Mutating an antibody against a RelE/ParE family toxin

The surface this antibody covers is mostly helical, a stretch of hydrophobic side chains bordered by acidic residues, arginines and glutamines. It belongs to a type II toxin-antitoxin system RelE/ParE family toxin from Methylobacterium. All structures and binding effects described here come from computation rather than measurement.

Target sequence: MQIFALPRFSKDAAKAGVDDAVLASAVARAESGLIDAHLGLCLIKQRVPRPGQGRSGGFRTILFHKRNERAVFLYMFPKNVRANVTTGELDALRDFAAILAGLTDEAFDRLARQQGWKVVPDEHADKDLSQ

Starting antibody variable domains: VH: QVQLQESGPGLVKPSETLSLTCAVSGHRIGGLSDWGWIRQPPGRGLEWIGSIGDSGSTDTNPSLKSRATISVDTSKNQFSLKLNSVTAADTAVYYCAREFPFIESIYYWGQGTLVTVSS VL: DIQLTQSPSFLSASVGDRVTIICRASQGIRSYLAWYQQKPGKAPKLLIYAGSLLQSGVPSRFSGSGSGTEFTLTISSLQPEDFATYYCQQTYSTPYTFGQGTKVEIK

Numbering runs sequentially along each chain. Antibody residues are marked heavy-chain or light-chain, and each design is made from and compared with the template, the best design so far.

Problem. Heavy-chain Arg28 contacts target Thr87 and Asp91, heavy-chain Phe102 packs against target Leu6, Ala92, Leu93 and Phe96, and light-chain Ser31 rests on target Gln114. What follows from mutating arginine 28 to glutamine, phenylalanine 102 to leucine and serine 31 to asparagine?

Solution. Predicted binding is reduced. Light-chain Asn31 hydrogen-bonds to target Gln114, but heavy-chain Gln28 loses steady contact and heavy-chain Leu102 keeps only target Leu6. Leucine may be too small for this hydrophobic patch, though no mutation is tested alone.

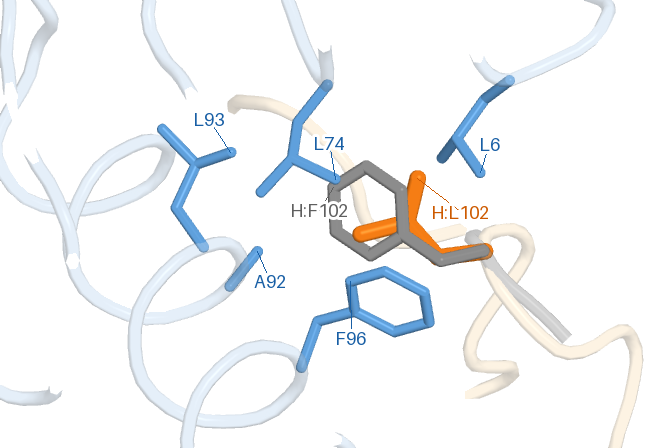
Heavy-chain phenylalanine 102 (gray) to leucine (orange), with target Leu6, Leu74, Ala92, Leu93 and Phe96 (blue). Only one of the repeated predictions is pictured each time, with dashes for its possible hydrogen bonds; the description keeps to bonds found in a majority of the models.

Problem. Heavy-chain His27 packs on target Asp91 and hydrogen-bonds to Asp95. Light-chain Arg30 grazes target Gln114, Gln115 and Gly116, and light-chain Tyr49 grazes target Ile99 and Leu103. How does a design with histidine 27 to asparagine, arginine 30 to serine and tyrosine 49 to isoleucine fare?

Solution. It is a poorer predicted binder. Heavy-chain Asn27 only brushes target Gly88, and both light-chain replacements touch less. Losing the aspartate contacts is a plausible cause, but the three effects cannot be separated.

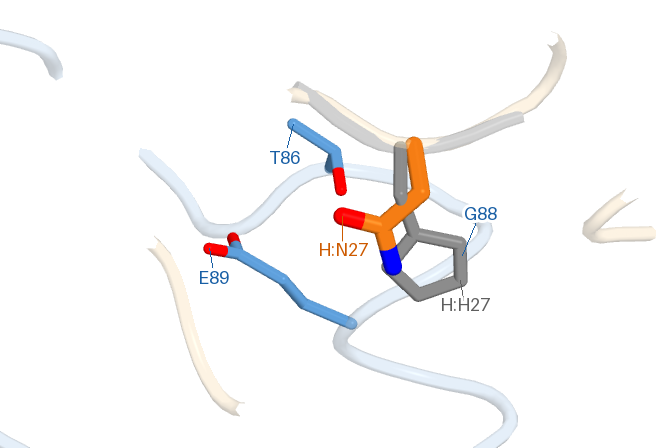
Heavy-chain histidine 27 to asparagine, with the old binder overlaid on the new pose, near target Thr86, Gly88 and Glu89.

Problem. What if light-chain arginine 30, loosely against target Gln114, Gln115 and Gly116, is mutated to methionine?

Solution. Predicted binding is unchanged, and the template stays. Methionine skims the same residues, suggesting that the positive charge contributes little.

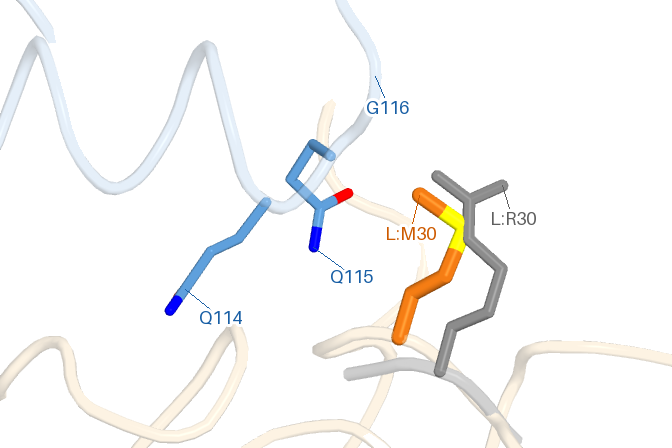
Light-chain arginine 30 to methionine, beside target Gln114, Gln115 and Gly116.

Problem. Light-chain Ser52 lightly touches target Arg110 and Gln114. What does serine 52 to glycine do?

Solution. The mutation is predicted to be tolerated. Glycine still grazes target Arg110, and there was probably little interaction to lose.

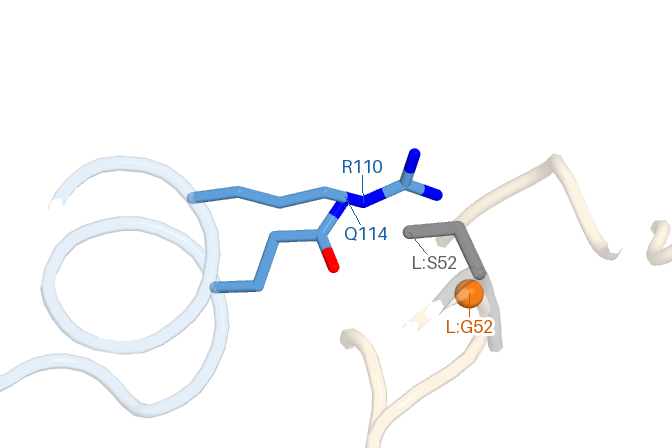
Light-chain serine 52 to glycine, near target Arg110 and Gln114.

Problem. Light-chain Leu53 packs against target Ala107 and Leu111. What is the effect of leucine 53 to glycine?

Solution. This design is expected to be a weaker binder. Glycine makes no steady contact, so the likely cost is hydrophobic packing, which needs a side chain.

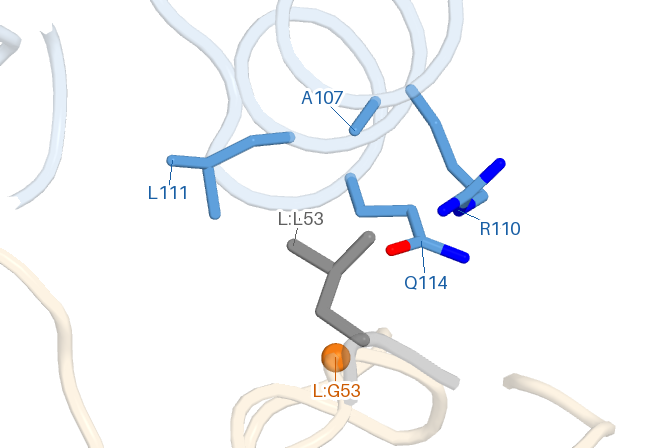
Light-chain leucine 53 to glycine, with target Ala107, Arg110, Leu111 and Gln114.

Problem. Light-chain Ser31 lies against target Gln114. How does serine 31 to glutamate compare?

Solution. Predicted binding stays about the same. Glutamate also packs on target Gln114, so this pose appears to have room for a longer, charged side chain.

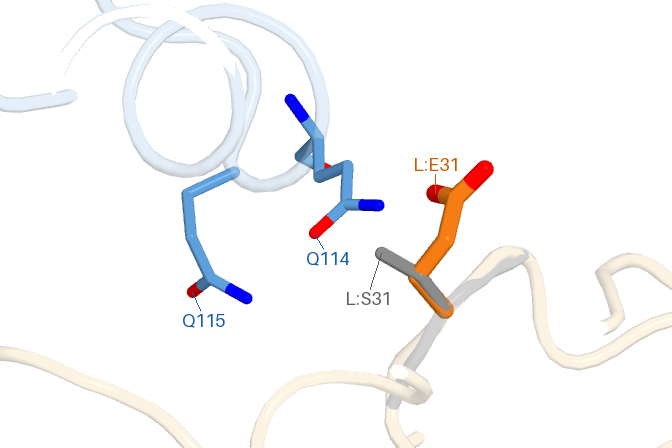
Light-chain serine 31 to glutamate, beside target Gln114 and Gln115.

Problem. Light-chain Tyr32 just reaches target Gln115. What happens with tyrosine 32 to methionine?

Solution. The change is predicted to be tolerated. Methionine has no steady contact, which suggests the ring adds little in this template.

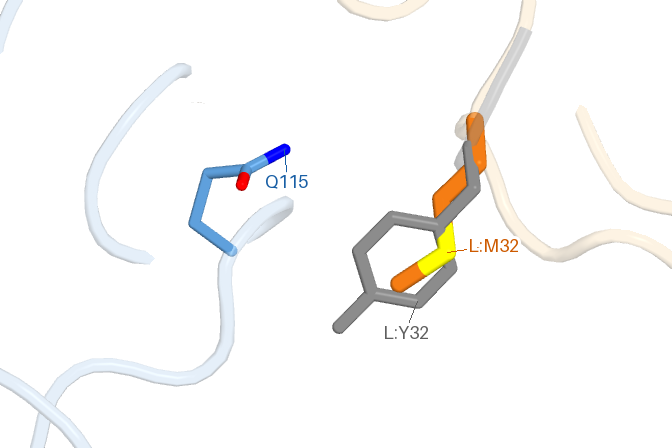
Light-chain tyrosine 32 to methionine, near target Gln115.

Problem. Light-chain Arg30 still skirts target Gln114, Gln115 and Gly116. What about arginine 30 to histidine?

Solution. Predicted binding is again unchanged. Histidine brushes only target Gln114, and light-chain Leu53 slips off target Ala107, apparently at little cost.

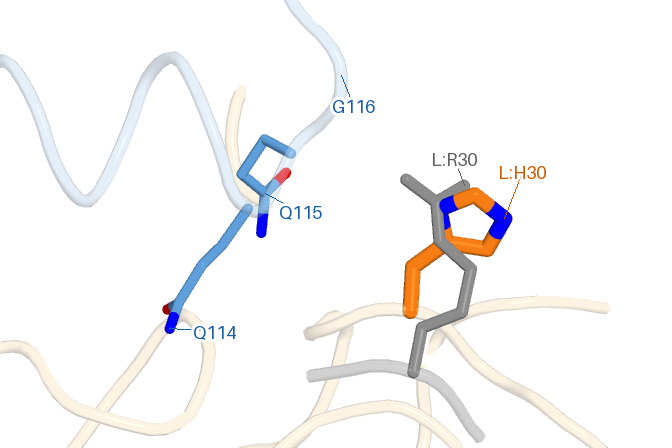
Light-chain arginine 30 to histidine, with target Gln114, Gln115 and Gly116.

Problem. Heavy-chain Leu32 packs on target Tyr75, Glu89 and Leu93. What results from leucine 32 to threonine?

Solution. The design is a comparable predicted binder. Threonine keeps only target Tyr75, and heavy-chain Ile103 leaves target Leu111. Light-chain Ser31 and Tyr32 gain hydrogen bonds to target Gln115, perhaps offsetting those losses.

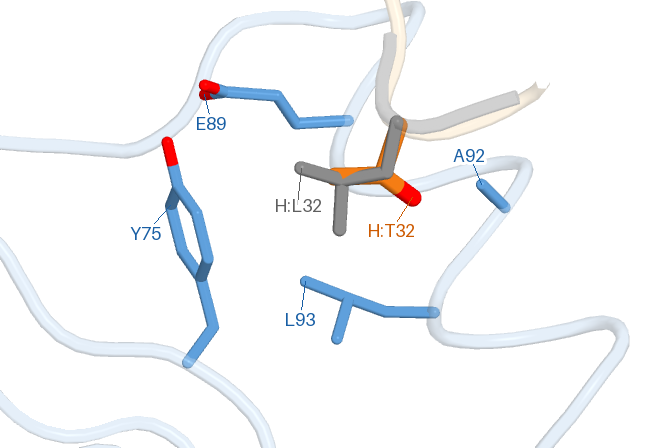
Heavy-chain leucine 32 to threonine, among target Tyr75, Glu89, Ala92 and Leu93.

Problem. Heavy-chain Arg28 contacts target Thr87 and Asp91, heavy-chain Phe100 covers target Asp95, Phe96 and Ile99, and light-chain Ser31 meets target Gln114. What do arginine 28 to serine, phenylalanine 100 to leucine and serine 31 to threonine do together?

Solution. The combination is predicted to be tolerated. Heavy-chain Ser28 keeps both contacts, including the hydrogen bond to target Asp91, which uses the antibody's backbone and so needs no arginine. Light-chain Thr31 stays on target Gln114. Heavy-chain Leu100 retains only target Ile99, without an evident net penalty.

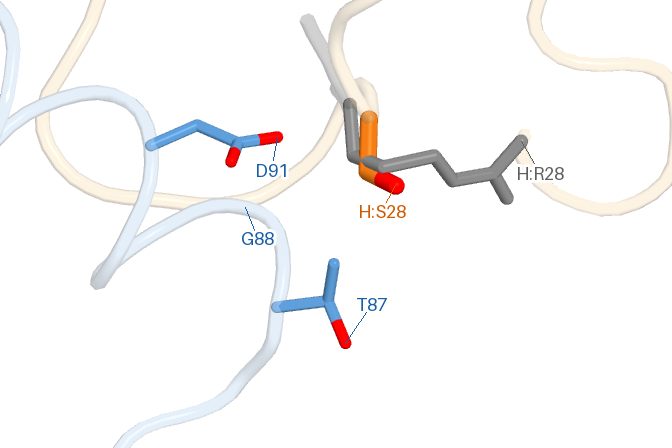
Heavy-chain arginine 28 to serine, with target Thr87, Gly88 and Asp91.

Problem. The template retains light-chain Arg30, grazing target Gln114, Gln115 and Gly116. How does arginine 30 to leucine fare?

Solution. Predicted binding is improved, and this design becomes the template. Leucine itself only brushes the glutamines, but neighbouring light-chain Ser31 now hydrogen-bonds through its backbone to both. Heavy-chain Tyr107 reaches target Ile99, while some packing on target Ala107 and Leu111 is lost. Since methionine and histidine made no difference, leucine's shape may help seat the loop in a way that removing arginine alone does not.

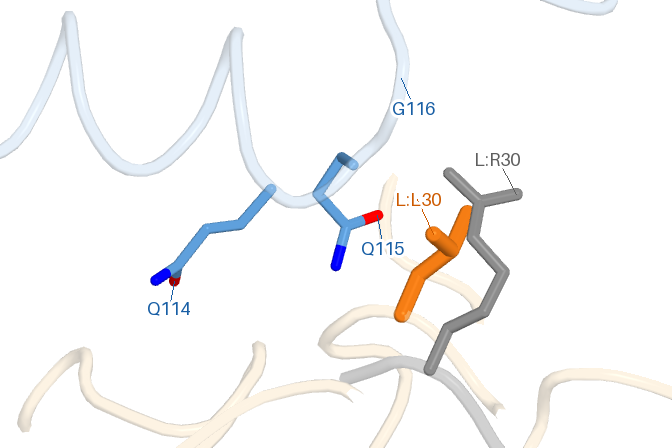
Light-chain arginine 30 to leucine, beside target Gln114, Gln115 and Gly116.

Problem. In this template, heavy-chain Asp54 forms a salt bridge with target Arg8. What does aspartate 54 to histidine do?

Solution. The design is expected to be a stronger binder and is carried forward. The salt bridge disappears and histidine makes no steady contact, so the contacts do not explain the gain.

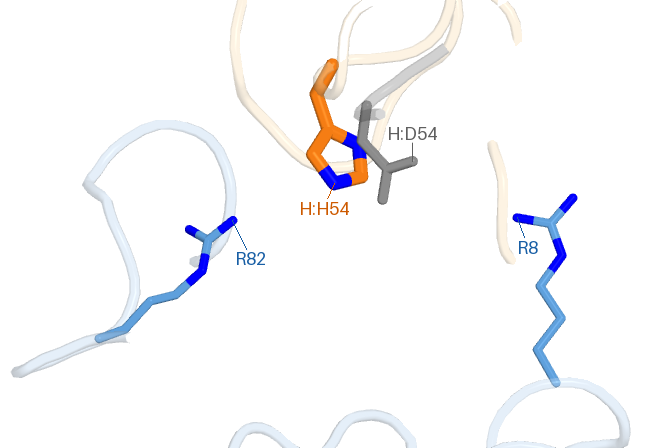
Heavy-chain aspartate 54 to histidine, near target Arg8 and Arg82.

Problem. Heavy-chain Arg28 now has no steady hold on the target. What is the effect of arginine 28 to serine alone?

Solution. Predicted binding is unchanged, so the template keeps arginine. Serine merely grazes target Gly88, consistent with a position that has become peripheral.

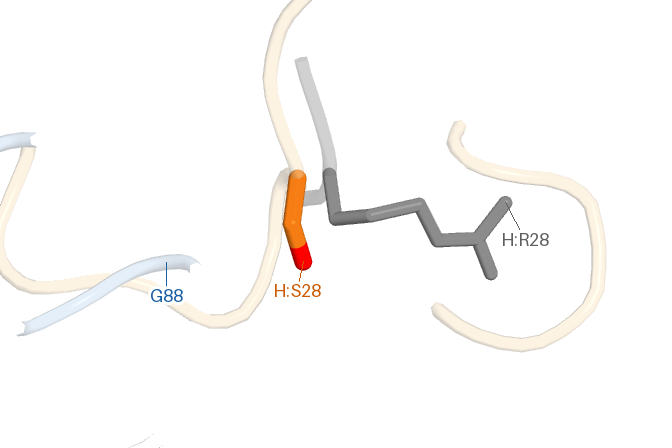
Heavy-chain arginine 28 to serine, near target Gly88.

Problem. Heavy-chain Tyr107 currently lacks steady contact, light-chain Tyr49 packs on target Ile99, and light-chain Ser52 hydrogen-bonds to target Arg110. What comes of tyrosine 107 to aspartate, tyrosine 49 to phenylalanine and serine 52 to aspartate?

Solution. The set is predicted to be advantageous, and all three enter the template. Light-chain Asp52 forms a salt bridge with target Arg110, light-chain Phe49 stays on target Ile99, and heavy-chain Asp107 makes no steady contact. Heavy-chain Pro101 takes over target Ala92 from heavy-chain Phe102. The new charge pair is an attractive explanation, but no design isolates it.

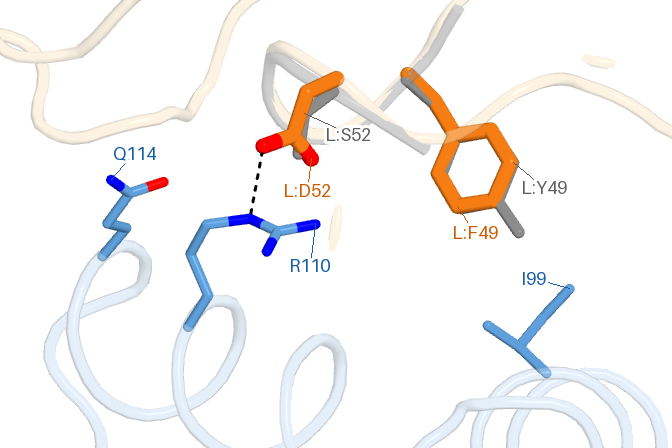
Light-chain serine 52 to aspartate and tyrosine 49 to phenylalanine, with target Ile99, Arg110 and Gln114.

Problem. Light-chain Ala50 sits at the edge of target Leu111 and Gln115. How does alanine 50 to glutamine compare?

Solution. Predicted binding holds level, and the template stays. Glutamine packs on both residues and hydrogen-bonds to target Gln115, but light-chain Ser31 loses its bonds to the backbone of target Gln114. The gains and losses may cancel.

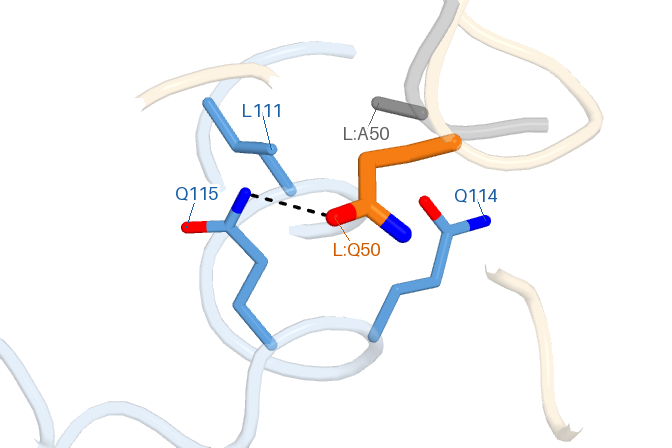
Light-chain alanine 50 to glutamine, against target Leu111, Gln114 and Gln115.

Problem. Light-chain Ser31 now uses both its backbone and its hydroxyl to hydrogen-bond with target Gln114 and Gln115. What follows from serine 31 to aspartate?

Solution. It is predicted to be severely damaging. The pose shifts, and aspartate keeps a hydrogen bond to target Gln115 but none to Gln114. A carboxylate cannot donate a hydrogen bond to a backbone carbonyl as serine can. Glutamate was probably tolerated earlier because this network had not yet formed.

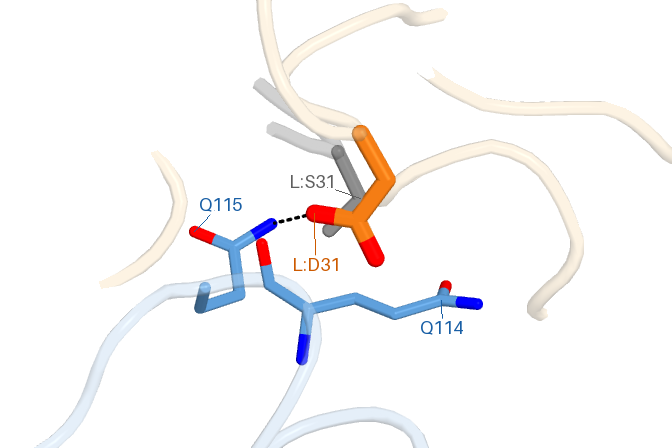
Light-chain serine 31 to aspartate, beside target Gln114 and Gln115.

The best design overall is a far better predicted binder than the start. It carries heavy-chain aspartate 54 to histidine and tyrosine 107 to aspartate, with light-chain arginine 30 to leucine, tyrosine 49 to phenylalanine and serine 52 to aspartate.

Final sequences: VH: QVQLQESGPGLVKPSETLSLTCAVSGHRIGGLSDWGWIRQPPGRGLEWIGSIGHSGSTDTNPSLKSRATISVDTSKNQFSLKLNSVTAADTAVYYCAREFPFIESIDYWGQGTLVTVSS VL: DIQLTQSPSFLSASVGDRVTIICRASQGILSYLAWYQQKPGKAPKLLIFAGDLLQSGVPSRFSGSGSGTEFTLTISSLQPEDFATYYCQQTYSTPYTFGQGTKVEIK

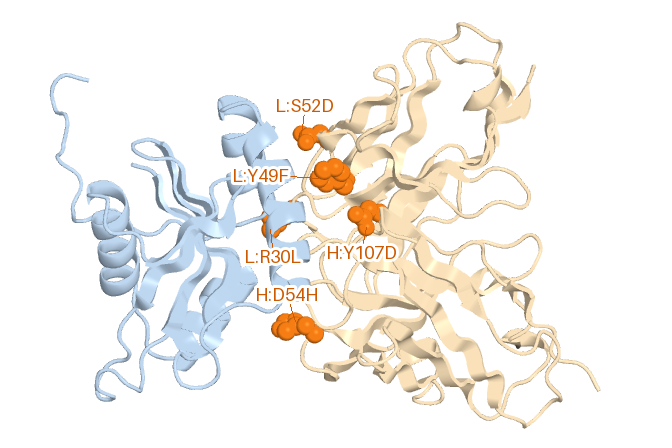
The final complex, with the target pale blue, the antibody pale orange and side chains that differ from the start as orange spheres.

Against this target, the predictions favor hydrophobic packing ringed by polar contacts. Heavy-chain Phe102 covers target Leu6, Leu74, Leu93 and Phe96, supported by heavy-chain Leu32, Phe100 and Ile103, of which the first two tolerate smaller residues in some designs. Light-chain Phe49 and Leu53 extend the packing to target Ile99, Leu103 and Leu111. Opposite charges pair heavy-chain Arg98 with target Asp95, heavy-chain Glu104 with target Arg8, and light-chain Asp52 with target Arg110.

At target Gln114 and Gln115, the predictions favor a small hydrogen-bond donor, light-chain Ser31, flanked by light-chain Leu30 and Tyr32. They disfavor aspartate in that network and glycine at light-chain 53. Replacing heavy-chain His27 or shrinking heavy-chain Phe102 also calls for caution, although the evidence for each comes only from combined mutations.